# A nanobody against a NifU C-terminal domain-containing protein

Target sequence: MKDKEIEKKINEVLDKIRPYLENDGGSVKFNRYENGVVYVTLVGACAGCPLASSTLEDGIETALVNEIPEVIKVINEN

Starting nanobody (VHH): QVQLVESGGGLVQAGGSLRLSCAASGAPLLFYDMTWFRQAPGKEREFVAAVNNLGTSTTYLPSVKGRFTISRDNAKNTVYLQMSSLKPEDTAVYYCGGRSLSLPSPGGLPHYWGQGTQVTVSS

Structure prediction before any mutation:
């Protein structure tokens, strides 16, 4: 699948997710896709999470990997 | 906004088991850390167990560790608390709490709460 097609699918998934994040006061912006890695900017990420190793980008990564096999990782660039 | 509804409470003999459920609607739980709290009459609300959004990390109140298991099922948008070897001191209203990963959470407390489900353990 070409990168432009993959980016289109990424944005479709992010568009489905974004309203839920915005209802809580957060958001997600797509920056770029390179070699299986999706770069995003996140707003409102949890500070002081007591459970360690869990982040908003990990949840977004799970959602993307479930729908788009070419995606292997999500990185927050904020 | 996410809404949380607990179920599965009831009356049980000491040593027995119950499984509590917390069904979520209005948002995918994938973007929430989930917590069970309980409150006995005349006492403050007490942390019981927590699970991160991916289900890879859990934390327990020391007095329930080894007897209670928190888990989640993302396909059903539901969190569970399996309670075993129940004791009369486990008697309380059990609350499900959701902490949004999109918001700051001073002290790590949930932003959203269910109505609670009563668990009563008789001797």
């Amino acid at each position: 699948m070409k990168d432009k097609e993959i980016e289109k699918k990424i944005n479709e998934v992010l568009d489905k997710i974004r309203p839920y994040l915005e209802n809580d006061g957060g958001s997600v912006k797509f920056n770029r896709y390179e070699n299986g890695v999706v770069y995003v900017t996140l707003v409102g990420a949890c500070a002081g999470c007591p459970l360690a190793s869990s982040t908003l980008e990990d949840g977004i990564e799970t959602a993307l990997v479930n729908e788009i096999p070419e995606v292997i990782k999500v990185i927050n660039e904020n | 906004q996410v809404q949380l509804v607990e179920s599965g409470g009831g009356l049980v003999q000491a040593g027995g088991s119950l499984r509590l459920s917390c069904a979520a609607s209005g948002a995918p739980l994938l973007f929430y850390d989930m917590t069970w709290f309980r409150q006995a009459p005349g006492k403050e609300r007490e942390f019981v167990a927590a699970v991160n959004n991916l289900g890879t990390s859990t934390t327990y109140l020391p007095s329930v560790k080894g007897r209670f298991t928190i888990s989640r099922d993302n396909a059903k948008n539901t969190v569970y608390l399996q309670m075993s070897s129940l004791k009369p001191e486990d008697t309380a209203v059990y609350y499900c709490g959701g902490r949004s990963l999109s918001l700051p959470s001073p002290g790590g407390l949930p932003h959203y709460w269910g109505q609670g489900t009563q668990v009563t353990v008789s001797s």

The target was a NIF system FeS cluster assembly NifU C-terminal domain-containing protein from the Terrabacteria group. Its site included a helical stretch carrying I17, Y20, L21, N23 and D24, another carrying T55, L56 and D58 through A63, and loop residues between them. In the starting design, CDR1 bridged the helices, CDR2 lay near target L51, S54 and D58, and CDR3 met target D24 and the region around C46.

The structures and effects on binding are a prediction model's estimates, presumably reasonable but never measured. Numbering is sequential along each chain rather than by an antibody scheme, and residues belong to the nanobody unless marked as the target's.

## The loops around target D24, S54 and the helices

The mutant with T56N and L103Q was predicted to be harmless, scoring about level with the start. T56 had only grazed target S53, and N56 found no lasting partner. Q103 still rested against target D24 but lost leucine's backbone hydrogen bond with target G44, while Y112 lost its close packing with that aspartate. These contacts seemed dispensable, and the start remained the running best.

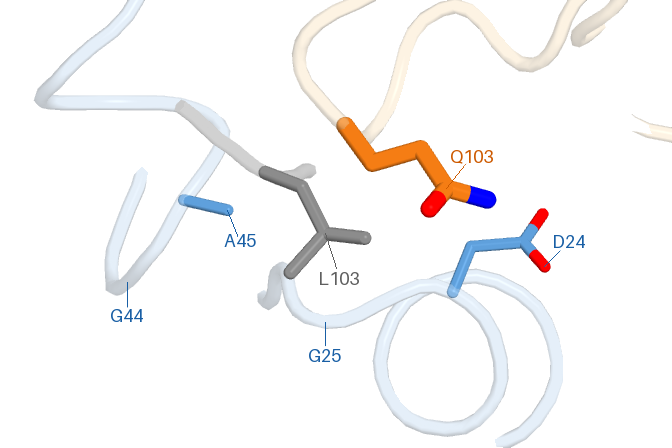
L103Q near target D24, G25, G44 and A45, with the old side chain gray, the new one orange and target residues blue. These views use one predicted model apiece and draw its polar contacts as dashes; the text counts only contacts that most of the models share.

Combining T56A with S100N was strongly disfavored by the calculation. S100 had sat against target D24 and hydrogen-bonded to it, whereas the mutant could not be placed reliably on the target. Asparagine may have fitted poorly where a small hydroxyl served, though T56A could also have contributed.

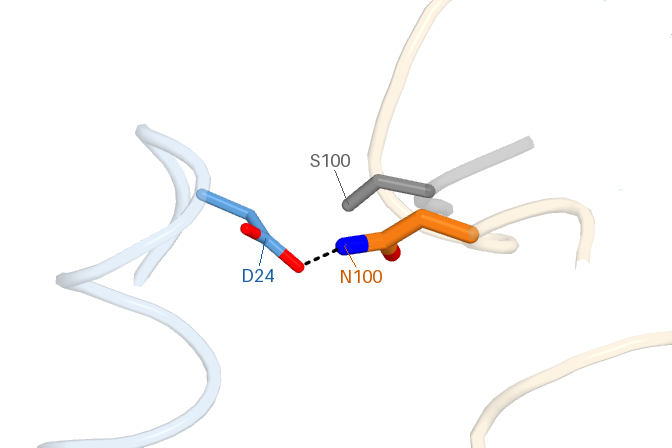
S100N beside target D24.

With N53D and L101I, predicted affinity decreased sharply. N53 had hydrogen-bonded to target S54, and L101 had touched target L56 while pairing its backbone with target C46. No dependable complex emerged. A new negative charge near target D58, or branching close to the backbone at 101, might explain the loss.

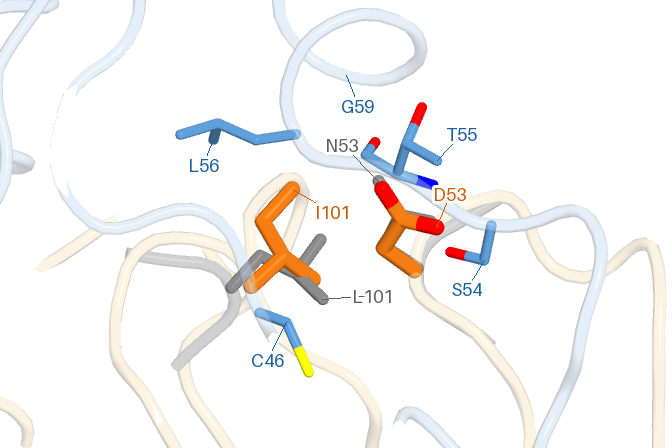
L101I and N53D laid onto the earlier pose, with target C46, S54, T55, L56 and G59.

The L30N and P104R mutant scored far below the running best. L30 had covered target G59, T62 and A63, while P104 only brushed target G44. The new arrangement was uncertain, but a polar amide would plausibly suit that shallow helix surface less well than leucine. Losing proline's rigidity may also have mattered.

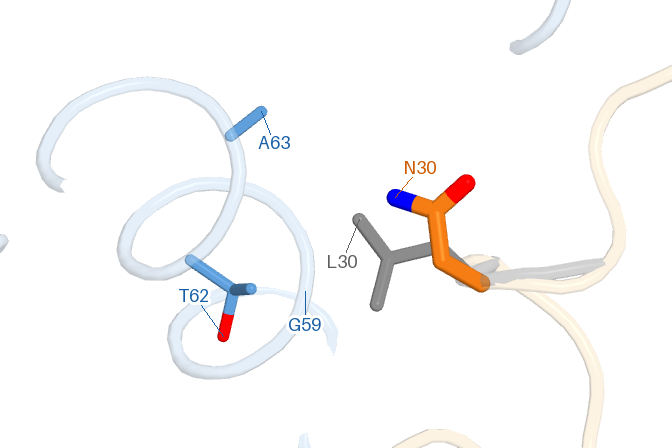
L30N facing target G59, T62 and A63.

G26L together with S100D made the nanobody much less likely to bind, by the model. G26 had made only glancing contact with target Y20. Although the mutant had no clear placement, S100D replaced a hydrogen-bond donor to target D24 with another carboxylate, so repulsion was a likely contributor.

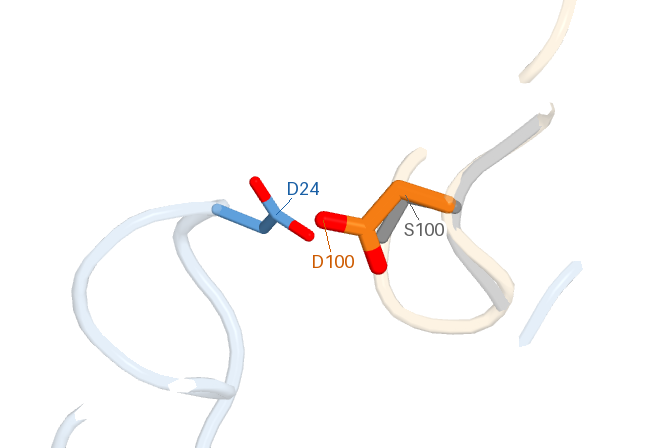
S100D laid onto the earlier pose beside target D24.

The changes G26I and N53Y were predicted to be very harmful, and left no trustworthy geometry. Tyrosine may have been too bulky where N53 had bonded to target S54. Isoleucine could also have restricted a backbone that glycine had left flexible.

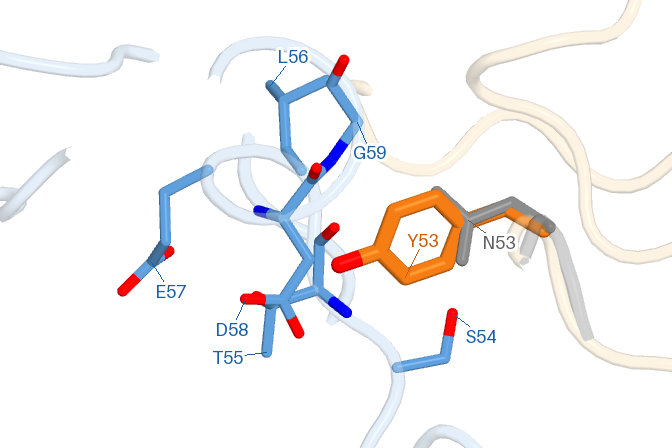
N53Y overlaid on the earlier pose, with target S54 through G59.

S100T alone left predicted affinity about unchanged. Threonine kept both the hydrogen bond and the close contact with target D24, suggesting that an extra methyl group was tolerated when the hydroxyl remained. The change was not carried forward.

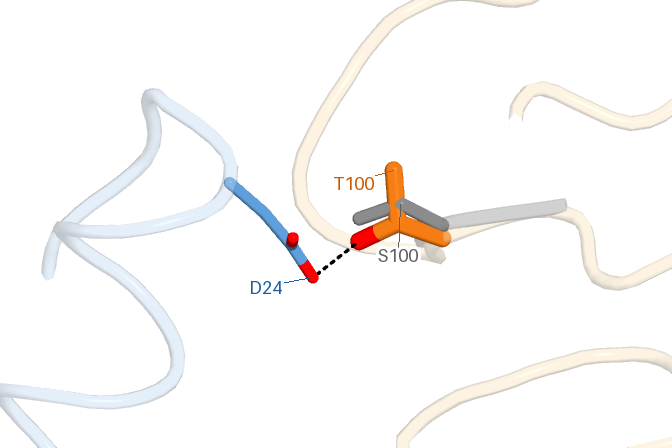
S100T next to target D24.

The calculation strongly disfavored P28S with S100H. P28 had leaned on target Y20, and the mutant's contacts could not be established. Serine offered that ring less nonpolar surface, while histidine, like asparagine and aspartate, removed the small hydroxyl facing target D24. Either change could have been responsible.

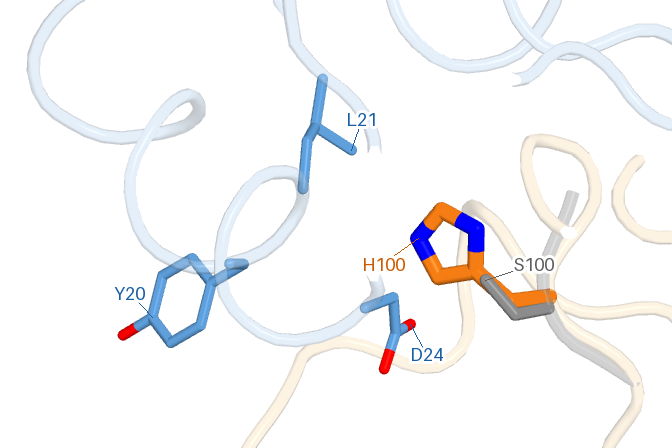
S100H overlaid on the earlier pose, with target Y20, L21 and D24.

## CDR1 and CDR3 at target I17, Y20 and L21

With P28L and S102L, predicted affinity increased, and this mutant became the running best. L28 kept the contact with target Y20 and also reached target I17. Where S102 had only skimmed the surface, L102 settled against target L21, D24, L51 and L56.

The nanobody shifted as well. L101 gained contact with target T55, D33 and N52 left target L51, and D33 lost its hydrogen bond to target S54. Better hydrophobic filling probably outweighed those losses, although neither leucine could be credited separately.

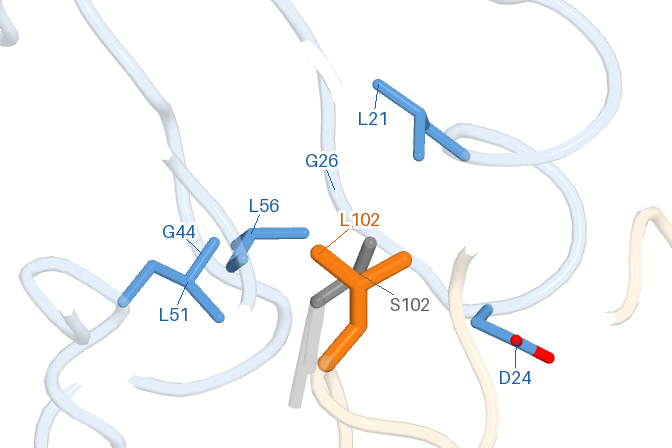
S102L among target L21, D24, G26, G44, L51 and L56.

Adding F31V and L102I gave a mutant that scored far below the new running best. F31 had spanned both helices, touching target I17, L21, L56, G59 and I60, and L102 had shared part of that patch. No convincing complex was found. Valine was probably too small to replace the ring, and isoleucine's different branching may have fitted poorly.

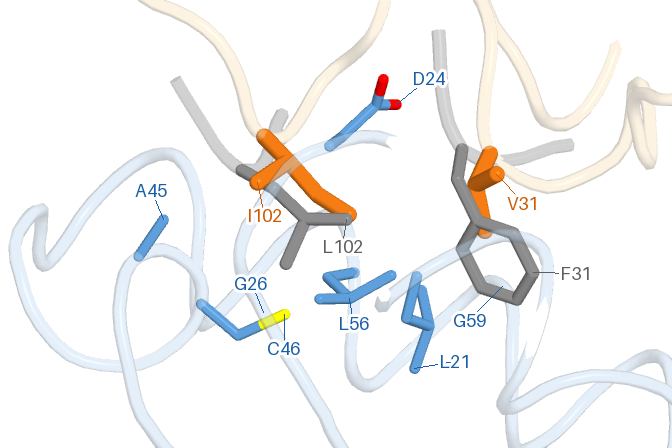
L102I and F31V with target L21, D24, G26, A45, C46, L56 and G59.

G26W with H111N was predicted to be helpful, and both joined L28 and L102 in the running best. G26 had lightly touched target Y20 and N23, whereas W26 hydrogen-bonded through its backbone to target N23. Neither histidine nor asparagine at 111 held a steady target contact. The new bond may have helped, but an indirect effect of N111 on CDR3 could not be excluded.

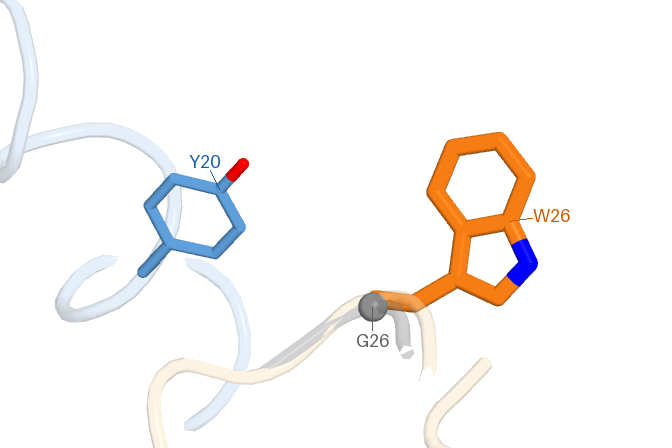
G26W near target Y20.

By the model, the mutant carrying L28D and L103Y was far less likely to bind. L28 had lain against target I17 and Y20, and L103 against target D24. The new contacts were unresolved, but a charge on that nonpolar patch would probably be costly, and tyrosine may have crowded CDR3.

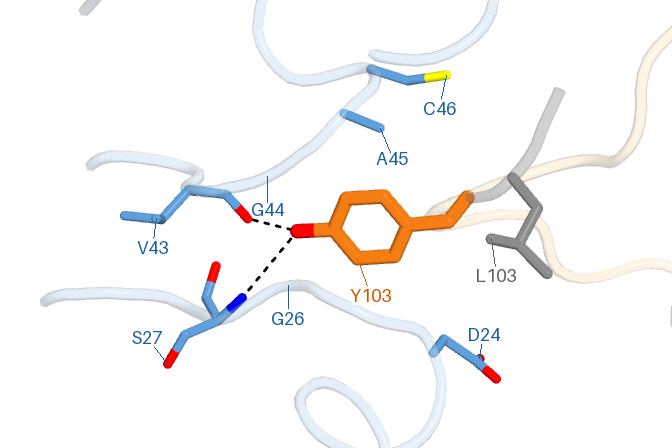
L103Y with target D24, G26, S27 and V43 through C46.

## The helix from target T55 to A63 and its neighbors

N53L paired with L102V caused a large decrease in predicted affinity. In the running best, N53 hydrogen-bonded to the backbone of target T55, and L102 contacted target L21, D24, C46 and L56. The mutant's position was uncertain. Leucine's side chain could not supply that bond, and valine had a shorter reach, so both changes were plausible causes.

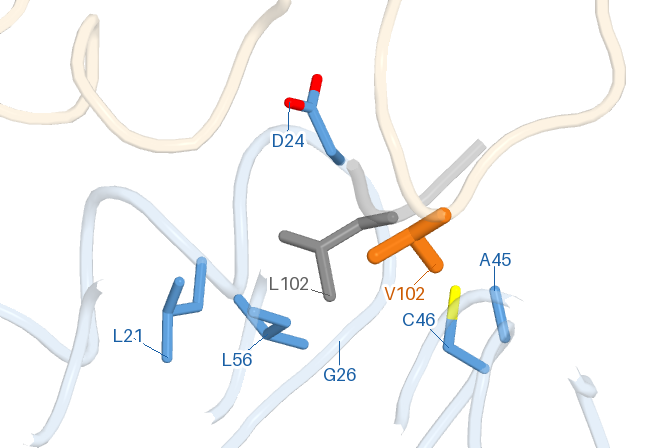
L102V laid onto the earlier pose, with target L21, D24, G26, A45, C46 and L56.

L28N and L54D together were strongly disfavored by the calculation, which gave no reliable arrangement. Asparagine removed the hydrophobic side chain facing target I17 and Y20. L54 had rested against target D58, so aspartate there may have brought like charges together.

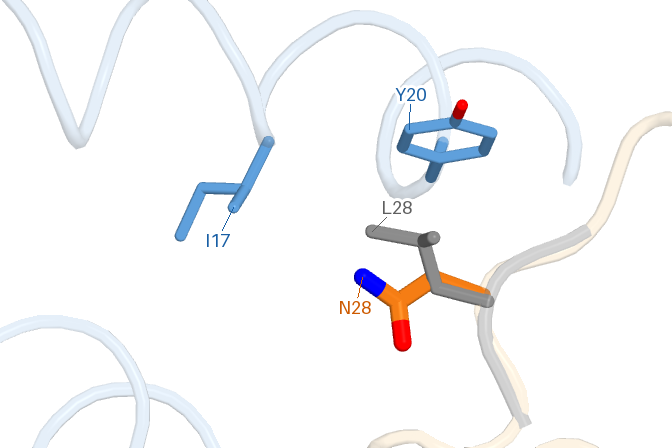
L28N facing target I17 and Y20.

The single change L101A scored above the running best and was kept. Alanine retained leucine's contacts with target T55 and L56. Nearby, N53 gained close contact with target T55, and L102 reached target G26 while leaving target L56. The smaller side chain may have let the loops settle more comfortably, which would also fit the earlier result with isoleucine.

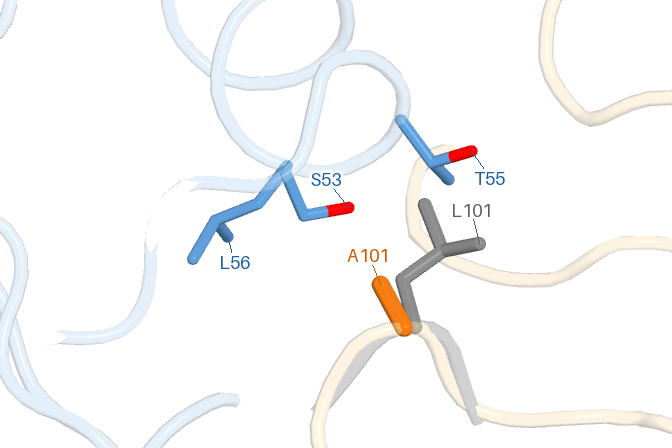
L101A beside target S53, T55 and L56.

L28V with L30I was predicted to be very harmful and was not kept. V28 still touched target Y20 but no longer reached target I17, while I30 kept target G59 and T62 but lost A63. Both replacements were hydrophobic, so reach and shape probably mattered at one or both positions.

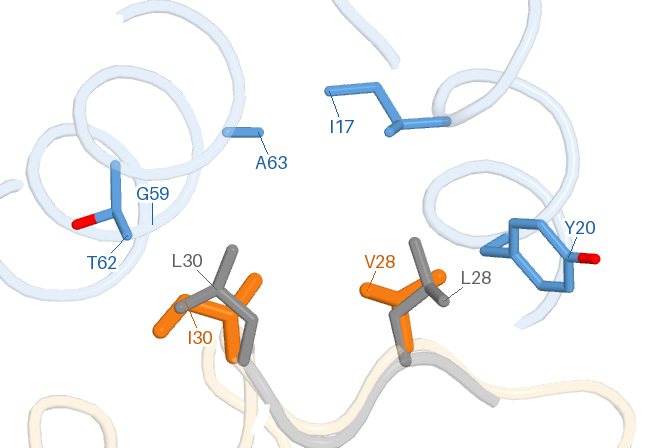
L30I and L28V with target I17, Y20, G59, T62 and A63.

## The whole interface

The best design carried G26W, P28L, L101A, S102L and H111N. It scored far above the start, and its predicted interface was moderately confident.

Final sequence: QVQLVESGGGLVQAGGSLRLSCAASWALLLFYDMTWFRQAPGKEREFVAAVNNLGTSTTYLPSVKGRFTISRDNAKNTVYLQMSSLKPEDTAVYYCGGRSALLPSPGGLPNYWGQGTQVTVSS

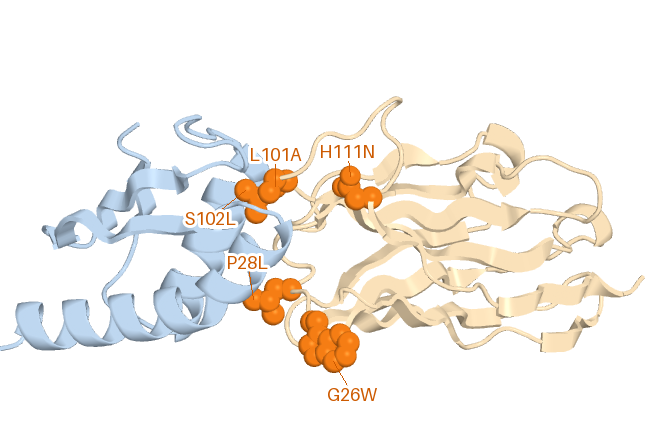
The final complex, with the target pale blue, the nanobody pale orange and side chains that differ from the start as orange spheres.

The predictions favored well-fitted hydrophobic side chains across the target's helices: L28 on target I17 and Y20, L30 on target G59, T62 and A63, F31 between the helices, and L102 beside target L21. At 101 they preferred alanine to leucine, the only gain traced to a single change. W26 and N111 were favored as a pair.

Polar contacts bordered this core. Y32, S100 and Y112 hydrogen-bonded to target D24, with threonine also tolerated at 100, and N53 bonded to the backbone of target T55.

The calculation disfavored mutants with polar residues at 28 or 30, valine or isoleucine replacing the core leucines or F31, or aspartate near target D24 or D58. It also disfavored those that lost N53 or the hydroxyl at 100. All of these carried paired changes, so they suggest what to avoid without establishing each change's individual cost.